# Designing a minibinder against the bacterial ribosomal protein bL21

## The starting design and how it sits

The target is bL21, a protein of the large subunit of the bacterial ribosome. The binder is a 65-residue helical minibinder.

Target sequence: MFAVIKTGGKQYKVQSGDVLRVEKLIAEAGETVQFNEILMLGGDDTVLGSPLVDGAAVQAEVIDQIKGDKVISFVKRRRKHSSQRTRGHRQKLTLVRVTEILSSGGDATGVKAATNKAAPAAAAAE

Starting binder sequence: GSYEEALEMYKEVKKSAPPEQVEALEAYELEDLKMLAEIAKEEGMYKLYRLVLAMIAYKMIKENQ

This is the structural model for those sequences.
């Protein structure tokens, strides 16, 4: 059984036990969060959302807040400067491990929503 | 041409798909459909894959009109 979640404007196909790098989430390492934006559930039966599957959720444990690896940090400069320039920019990511995929009852779990929006009023306290 | 071909292919594939899947997919954005196509292909969901590809083609052509 797998789920497709949408977080940080990107989509991820996940299964229970998967480890993935998502756009930064507002959570601490060791904290369990829940993705409430589920586009589909797959497996023996396929459930597609319109566009989200009502009541579906994916729970994950935050492993760490990381900076994106500079996998292409080596910038090649040639005689013909191609303009394809990959800088050493660090992308802020959250490493999570999927713990459970719920086909229903996601809003009844009480688990903190996985969000990258600084919706807390604390962000406005700056 | 290509609009009519995409529309015909889309109609053909819709006949064999569950109505609830068709309705759901019509609500998807193009980016989400492209991702779903890749997932359907990886999972061996070939009926869904064909439906999603047809819908992508239809929406891309419609968007360009």
């Amino acid at each position: 059984m797998f789920a497709v979640i949408k977080t940080g404007g990107k989509q991820y196909k996940v299964q229970s036990g998967d480890v993935l790098r998502v756009e930064k989430l507002i959570a601490e390492a060791g904290e369990t969060v829940q993705f409430n934006e589920i586009l589909m559930l797959g497996g023996d039966d396929t459930v597609l959302g319109s566009p989200l599957v009502d009541g579906a959720a994916v729970q994950a444990e935050v492993i760490d807040q990381i900076k994106g690896d500079k996998v292409i940090s080596f910038v090649k400069r040639r005689r013909k400067h191609s303009s394809q320039r990959t800088r050493g920019h660090r992308q802020k990511l959250t490493l999570v491990r999927v713990t459970e995929i719920l086909s229903s009852g996601g809003d009844a779990t009480g688990v903190k929503a996985a969000t990258n929006k600084a919706a807390p009023a604390a962000a406005a306290a700056e | 041409g290509s609009y009519e071909e995409a529309l015909e292919m889309y109609k053909e594939v819709k006949k064999s798909a569950p109505p609830e899947q068709v309705e759901a997919l019509e609500a998807y954005e193009l980016e989400d459909l492209k991702m779903l196509a890749e997932i359907a292909k990886e999972e061996g969901m070939y009926k869904l894959y064909r439906l999603v590809l047809a819908m992508i083609a239809y929406k891309m052509i419609k968007e360009n009109q």

Structures and outcomes alike were computed, not measured, so an experiment could rank these variants differently.

The binder sat across target strand residues from Phe2 to Met40 and a loop running from Thr46 to Pro51. Its helix 3 supplied most of the contacts. Binder Ile39 lay against target Phe2, Val4 and Lys13, Met35 against Val4 and Gln11, and Leu36 against Met40. Around this greasy center ran a charged rim: binder Asp32 formed a salt bridge with target Lys6 and a hydrogen bond with Gln11, while Glu42 and Glu43 both paired with Lys13.

Helix 2 covered the target loop, with binder Gln21, Ala24 and Leu25 on target Leu48 and Ala27 on Ser50. In the binder's own loops, Tyr28 touched target Leu39 and Pro51 and its side chain hydrogen-bonded to the backbone of Leu39, while Met45 met Phe2 and Met40. This design was the first template; a variant replaced it only when predicted to bind better.

## The Tyr28 loop, beside target Leu39 and Pro51

The variant A27I + Y28L + E29Q changed three neighbors at the end of helix 2 and in the loop after it. Ala27 had rested on target Ser50, Tyr28 had held Leu39 and Pro51, and Glu29 had only grazed Lys6. The variant was a poorer predicted binder, and the template stayed as it was. The model did not place the new side chains reliably, so their contacts cannot be read. One plausible factor is that leucine cannot make tyrosine's side-chain hydrogen bond, though the three substitutions were not separated.

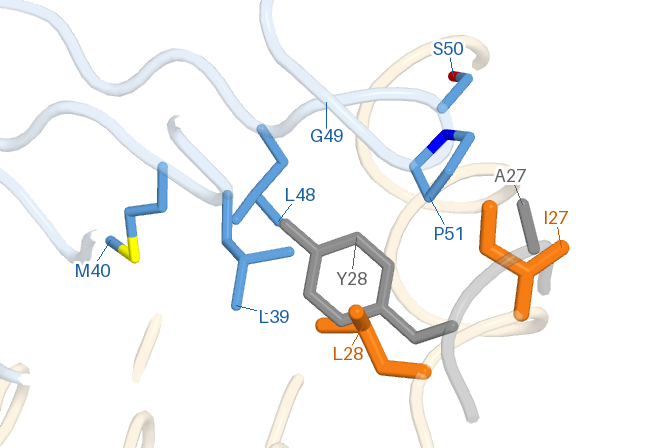
Close-up of A27I and Y28L near target Leu39, Met40, Leu48, Gly49, Ser50 and Pro51, with the old side chains gray, the new ones orange and the target's residues blue. Only one of the repeated predictions is pictured each time, with dashes for its possible hydrogen bonds; the text counts only contacts that most of the models share.

Y28M changed the loop tyrosine alone, again starting from its contacts with Leu39 and Pro51 and its hydrogen bond to the Leu39 backbone. Predicted binding was about level with the template, which was kept. Met28 made only light contact with Leu39, Gly49 and Pro51, while binder Ala24 gained Ser50 and Leu36 gained Leu48. Those small gains may have offset the lost hydrogen bond.

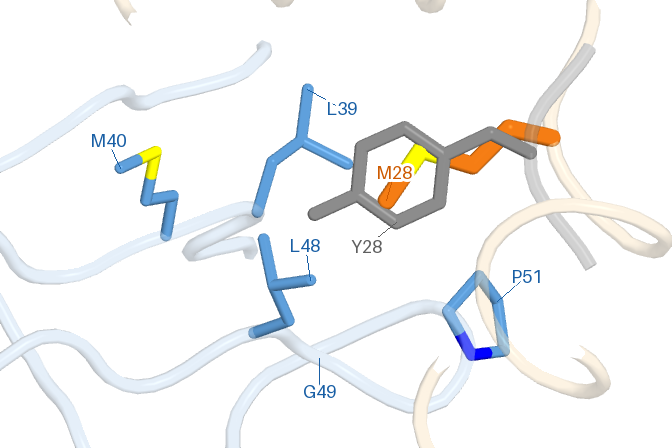
Close-up of Y28M, with target Leu39, Met40, Leu48, Gly49 and Pro51 drawn.

## The acidic rim, facing target Lys13

In E42D, a helix 3 glutamate that formed a salt bridge with target Lys13 became aspartate, which has the same charge on a shorter side chain. No real difference in binding was predicted, and the template did not change. The new residue's position was too uncertain to say whether the salt bridge survived. The retained negative charge is consistent with the level result.

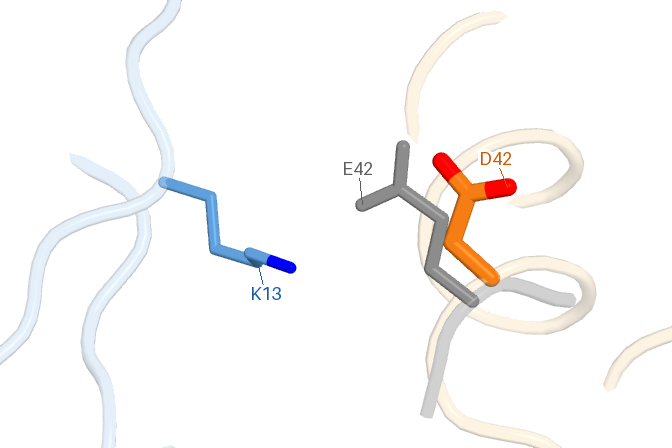
Close-up of E42D, with target Lys13 drawn.

## The center of helix 3, over target Phe2, Val4 and Met40

Q21K + L25F + I39R altered both helices. Gln21 and Leu25 had covered target Leu48, and Ile39 had sat among Phe2, Val4 and Lys13. Together the substitutions are expected to hurt binding, so the template was retained. No dependable placement emerged for the three new side chains. Arginine at position 39 would bring a positive charge toward nonpolar residues and the like-charged Lys13, a likely contributor, but the other two changes could also matter.

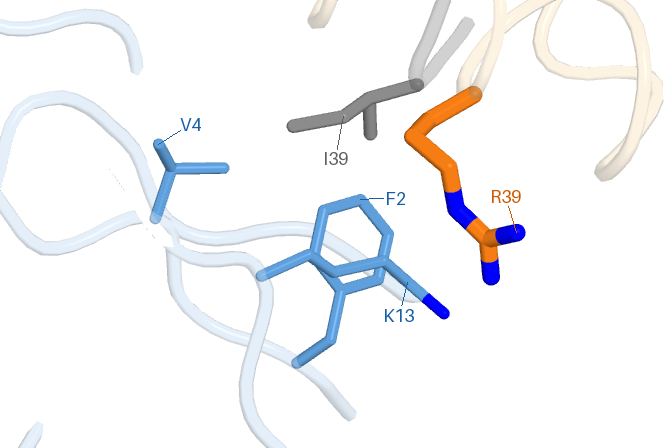
Close-up of I39R, with target Phe2, Val4 and Lys13 drawn.

A40F replaced a small helix 3 alanine that had no steady contact with the target. This variant was a better predicted binder and became the template. Phe40 reached target Met40 and Leu48. Elsewhere, Tyr28 added contact with Gly49, including a hydrogen bond to its backbone, and Met35 picked up Tyr12. Gln21 and Ala24 let go of Leu48, and Met45 let go of Phe2. The probable gain is a large nonpolar side chain covering nonpolar target residues where alanine had covered none.

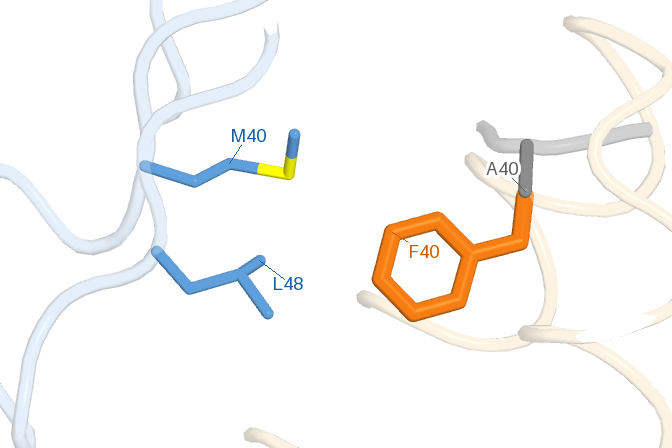
Close-up of A40F, with target Met40 and Leu48 drawn.

M35F came next, one helical turn before position 39. In the new template, Met35 lay against target Gln11 and Tyr12. The phenylalanine is expected to help, and the variant was carried forward as the template. Phe35 kept both contacts and added Val4, which binder Leu36 also gained. An aromatic ring probably suits this patch, where it can meet both a tyrosine and a nonpolar valine.

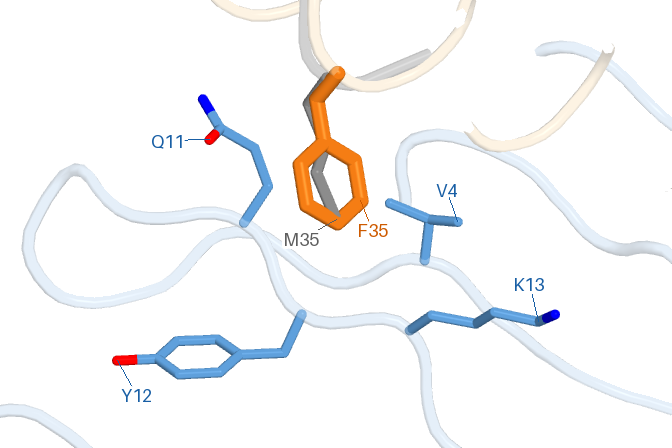
Close-up of M35F, with target Val4, Gln11, Tyr12 and Lys13 drawn.

A17V + A27K + I39V combined a loop position with no steady target contact, a helix 2 alanine on target Ser50 and Pro51, and the helix 3 isoleucine, now touching Phe2, Val4, Lys13 and Met40. The prediction put this variant level with the template, which stayed in place. Val17 still touched nothing, Lys27 kept Ser50 but not Pro51, and Val39 kept all but Met40. Gln21 regained Leu48, while Met45 lost Thr46. Valine is nonpolar like isoleucine, which may be why most of the central contact survived.

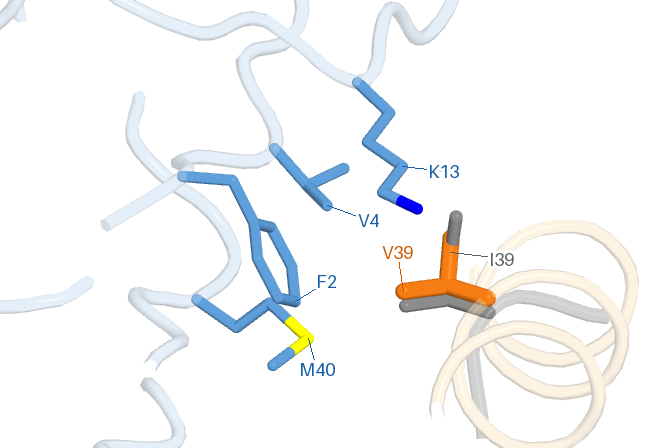
Close-up of I39V, with target Phe2, Val4, Lys13 and Met40 drawn.

E31D + L36Y + I39L placed three substitutions along helix 3. Glu31 had brushed target Gln11, Leu36 had covered Val4 and Met40, and Ile39 had held Phe2, Val4, Lys13 and Met40. The variant was a far poorer predicted binder, and the template was not replaced. None of the new side chains had a trustworthy position. Tyrosine's polar hydroxyl may fit badly where Leu36 met only nonpolar residues, but the drop cannot be assigned to one change.

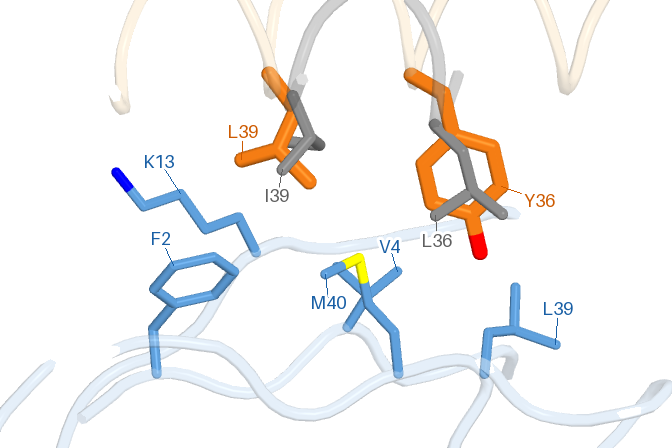
Close-up of L36Y and I39L, with target Phe2, Val4, Lys13, Leu39 and Met40 drawn.

I39Y tested the central position alone, starting from the same four isoleucine contacts. It made a poorer predicted binder, leaving the template unchanged. Tyr39 held Lys13 and Met40 but lost Phe2 and Val4. Leu36 also lost Val4, Phe40 lost Leu48, and the salt bridge from Glu42 to Lys13 disappeared, although Ala24 gained Leu48. Tyrosine is probably too large for this spot, since neighboring contacts gave way along with its own.

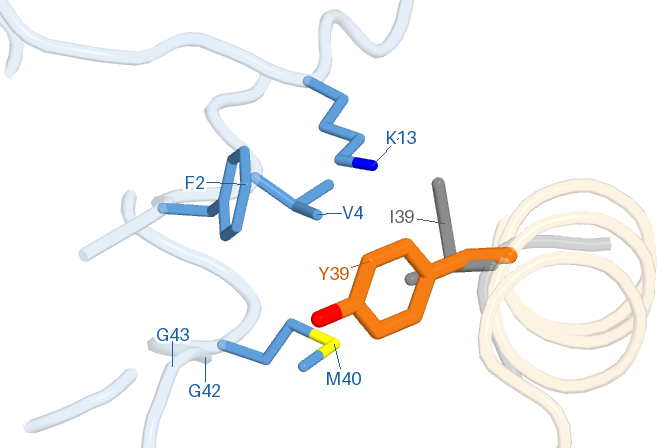
Close-up of I39Y, with target Phe2, Val4, Lys13, Met40, Gly42 and Gly43 drawn.

## Helix 2 at target Ser50, and the distant helix 4

A27K + L53R + E63R joined one interface position to two on helix 4. Ala27 had touched target Ser50 and Pro51; Leu53 and Glu63 had no steady contact with the target. This combination was a better predicted binder and became the template. Lys27 kept Ser50 but gave up Pro51, and neither arginine reached the target. The contacts therefore do not explain the gain, and it cannot be credited to any one substitution.

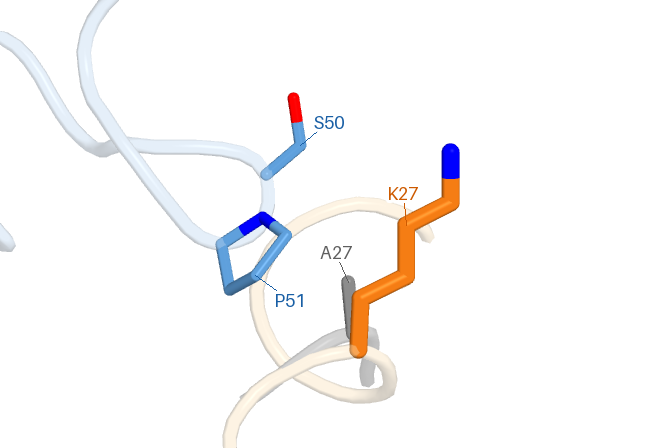
Close-up of A27K, with target Ser50 and Pro51 drawn.

## The loop and helix 3 together

Y28M + E31D + F40A returned to the loop. Tyr28 now touched target Leu39, Gly49 and Pro51, with side-chain hydrogen bonds to the backbones of Leu39 and Gly49. Glu31 grazed Gln11, and Phe40 covered Met40 and Leu48. The set is expected to hurt, and the template held. Met28 lost Leu39 and both hydrogen bonds, Asp31 still grazed Gln11, and Ala40 touched nothing. Gln21 gained Leu48 and Met45 gained Met40, apparently too little to make up for the lost polar and nonpolar contact.

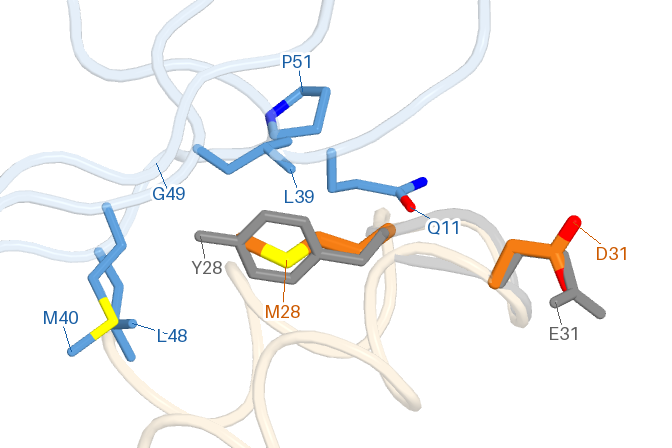
Close-up of Y28M and E31D, with target Gln11, Leu39, Met40, Leu48, Gly49 and Pro51 drawn.

I39V was then made by itself. Ile39 was in contact with target Phe2, Val4 and Lys13. Predicted binding was essentially unchanged, and the template was kept. Val39 touched the same three residues, and Glu43 added closer contact with Lys13. The two side chains are similar in size and both nonpolar, so an even result is reasonable.

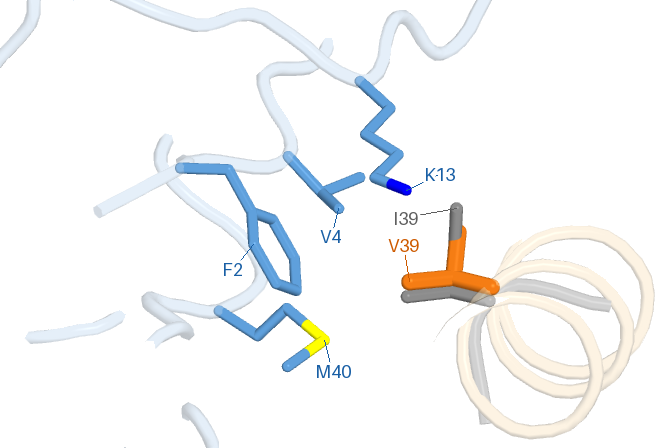
Close-up of I39V made alone, with target Phe2, Val4, Lys13 and Met40 drawn.

I39V + I56V + I61A repeated that substitution alongside two on helix 4, where neither isoleucine had a steady target contact. Here the variant was a better predicted binder and became the template. The interface again showed Val39 on Phe2, Val4 and Lys13, with the added Glu43 contact, while Val56 and Ala61 stayed clear of the target. Because I39V alone had made no difference, the gain seems to depend on the helix 4 changes, singly or in combination. The contacts do not show how.

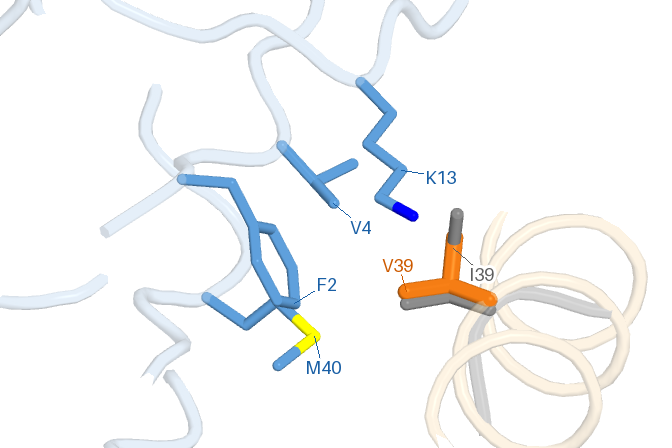
Close-up of I39V made together with I56V and I61A, with target Phe2, Val4, Lys13 and Met40 drawn.

## The edge of the binder, near target Leu48

P18S changed a loop proline that had no steady contact with the target. The variant was on a par with the template in predicted binding, so nothing was carried forward. Ser18 made no steady contact either, which fits the flat result.

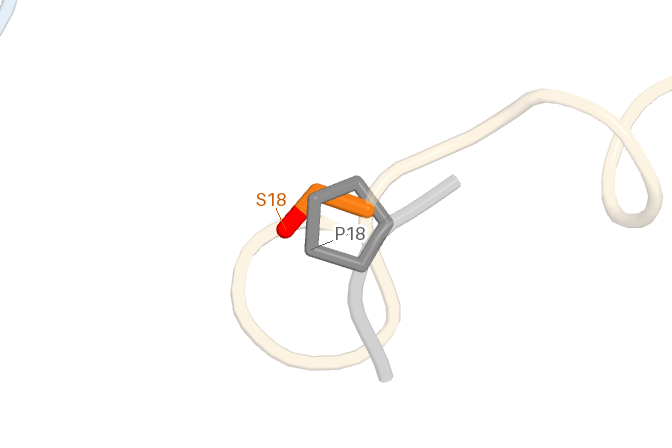
Close-up of P18S, where no target residue is close enough to be drawn.

Q21N shortened a helix 2 side chain that was only grazing target Leu48. It neither helped nor hurt in the prediction, and the template stood. Asn21 made firmer contact with Leu48, yet a polar side chain on a nonpolar leucine probably adds little.

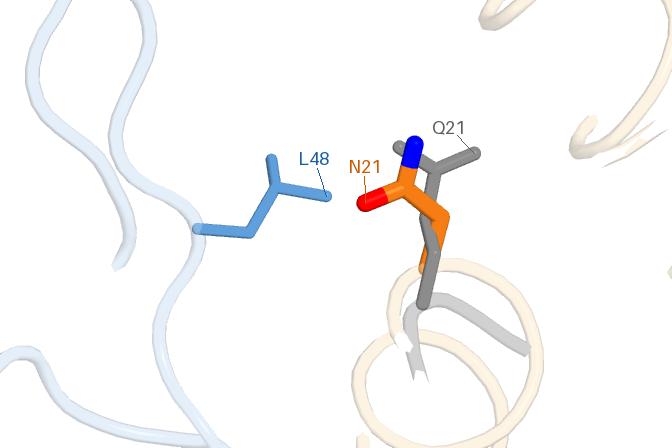
Close-up of Q21N, with target Leu48 drawn.

## Asp32 and its neighbors, facing target Lys6

D32W replaced the helix 3 aspartate that touched target Lys6 and Leu39, formed a salt bridge with Lys6 and hydrogen-bonded to Gln11. The variant was a far poorer predicted binder, and the template was retained. Trp32 did touch Lys6, Gln11, Leu39 and Pro51, but without the salt bridge or hydrogen bond. The salt bridge from Glu29 to Lys6 was lost too, as was Phe40's contact with Leu48. More contact apparently could not replace a negative charge opposite a lysine.

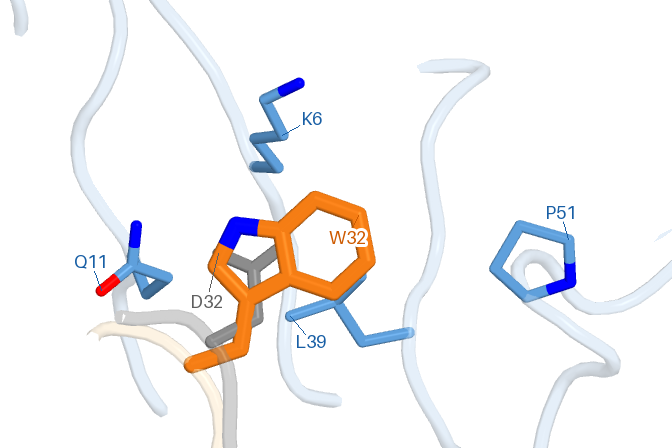
Close-up of D32W, with target Lys6, Gln11, Leu39 and Pro51 drawn.

K27S + E29Y + F40E spanned helix 2, the loop and helix 3. Lys27 had touched target Ser50, Glu29 had formed a salt bridge with Lys6, and Phe40 had covered Met40 and Leu48. The combination is expected to hurt badly, and the template was left alone. The model was too unsure of the new side chains for their contacts to be read. A charged glutamate facing nonpolar Met40 and Leu48 is one likely problem, and losing the charge at position 29 may be another.

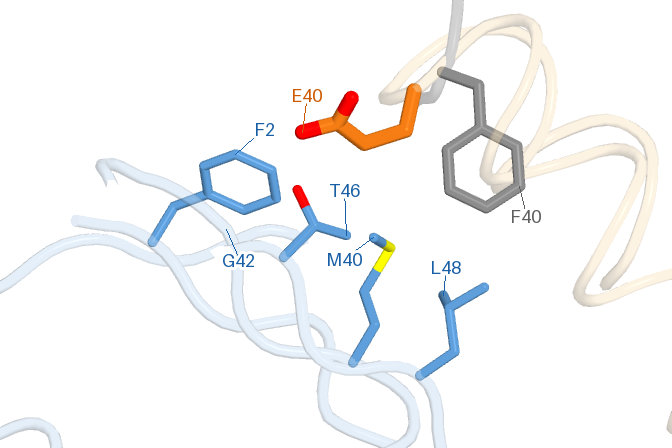
Close-up of F40E, with target Phe2, Met40, Gly42, Thr46 and Leu48 drawn.

## The loop and helix 3 once more

V13A + Q21N + Y28M paired a helix 1 valine that had no steady target contact with Gln21, grazing target Leu48, and Tyr28, which held Leu39, Gly49 and Pro51 and hydrogen-bonded to the first two. It was a poorer predicted binder, and the template remained. Ala13 touched nothing, Asn21 met Leu48 more firmly, and Met28 kept only Gly49 and Pro51, while Lys27 gained Pro51. Since Q21N alone had been neutral, the lost tyrosine hydrogen bonds are a likelier cause, though V13A may have contributed.

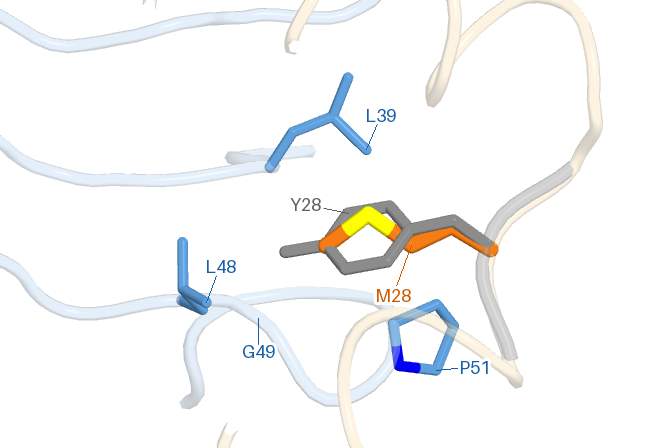
Close-up of Y28M, with target Leu39, Leu48, Gly49 and Pro51 drawn.

K27R + F35R + F40L changed Lys27 on target Ser50, Phe35 on Val4, Gln11, Tyr12 and Lys13, and Phe40 on Met40 and Leu48. This variant, too, was a poorer predicted binder, and the template was unchanged. Arg27 kept Ser50, but Arg35 kept only Gln11 and Leu40 only Met40. The binder's own Leu48 gained contact with the target's Leu48. Arginine at 35 probably suits this patch poorly, being charged where nonpolar contact was lost and close to the like-charged Lys13.

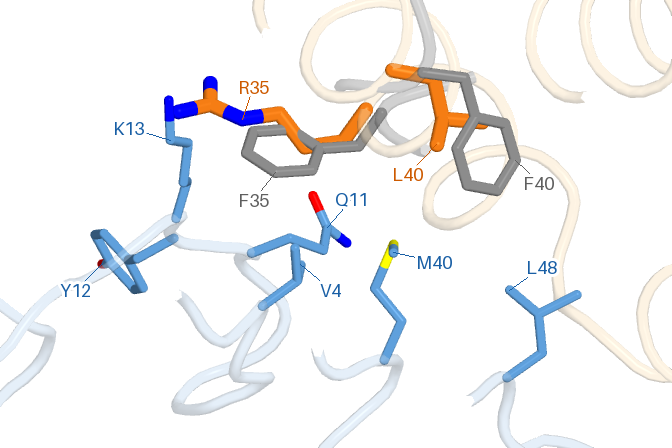
Close-up of F35R and F40L, with target Val4, Gln11, Tyr12, Lys13, Met40 and Leu48 drawn.

## The overall best design

The overall best was the template set by I39V + I56V + I61A, which also carried A40F, M35F and A27K + L53R + E63R. It was a far better predicted binder than the starting design, and its interface was modelled with confidence.

Final binder sequence: GSYEEALEMYKEVKKSAPPEQVEALEKYELEDLKFLAEVFKEEGMYKLYRLVRAMVAYKMAKRNQ

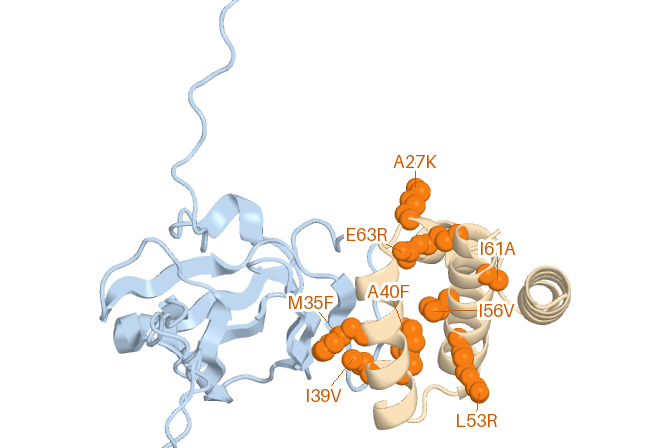
The whole final complex, with the target pale blue, the binder pale orange and the side chains that differ from the start shown as orange spheres.

## What this target wants from a binder

The predictions favor a nonpolar stretch on helix 3, framed by acids. At position 35, phenylalanine was preferred to methionine for covering target Val4 and Tyr12. At position 40, phenylalanine was preferred to alanine for reaching Met40 and Leu48. Sets that put arginine at 35, or alanine, leucine or glutamate at 40, all did worse, though always with other changes present.

Position 39 needs a compact nonpolar side chain against Phe2 and Val4. Isoleucine and valine were interchangeable when tested alone, tyrosine was worse, and arginine and leucine appeared only in combinations that failed to improve. Leu36 is best left nonpolar, although its only replacement, tyrosine, was tested in company.

The target's lysines call for acids. Asp32, opposite Lys6, has the clearest support, since tryptophan there cost a great deal. Glu29 also pairs with Lys6, but was changed only within larger sets. Near Lys13, aspartate did as well as glutamate at position 42; Glu43 was never varied.

Tyr28 is a sensible choice for the loop because its side chain can hydrogen-bond to the target backbone. The case is moderate: methionine was neutral alone in the starting design and part of poorer combinations later. Position 21 tolerated asparagine, and lysine at 27 is acceptable beside Ser50.

Above all, the predictions advise against placing positive charge or excess bulk in the nonpolar center, or giving up the acid that faces Lys6. Positions away from the target deserve attention too: helix 4 changes accompanied two of the gains, for reasons the contacts do not reveal.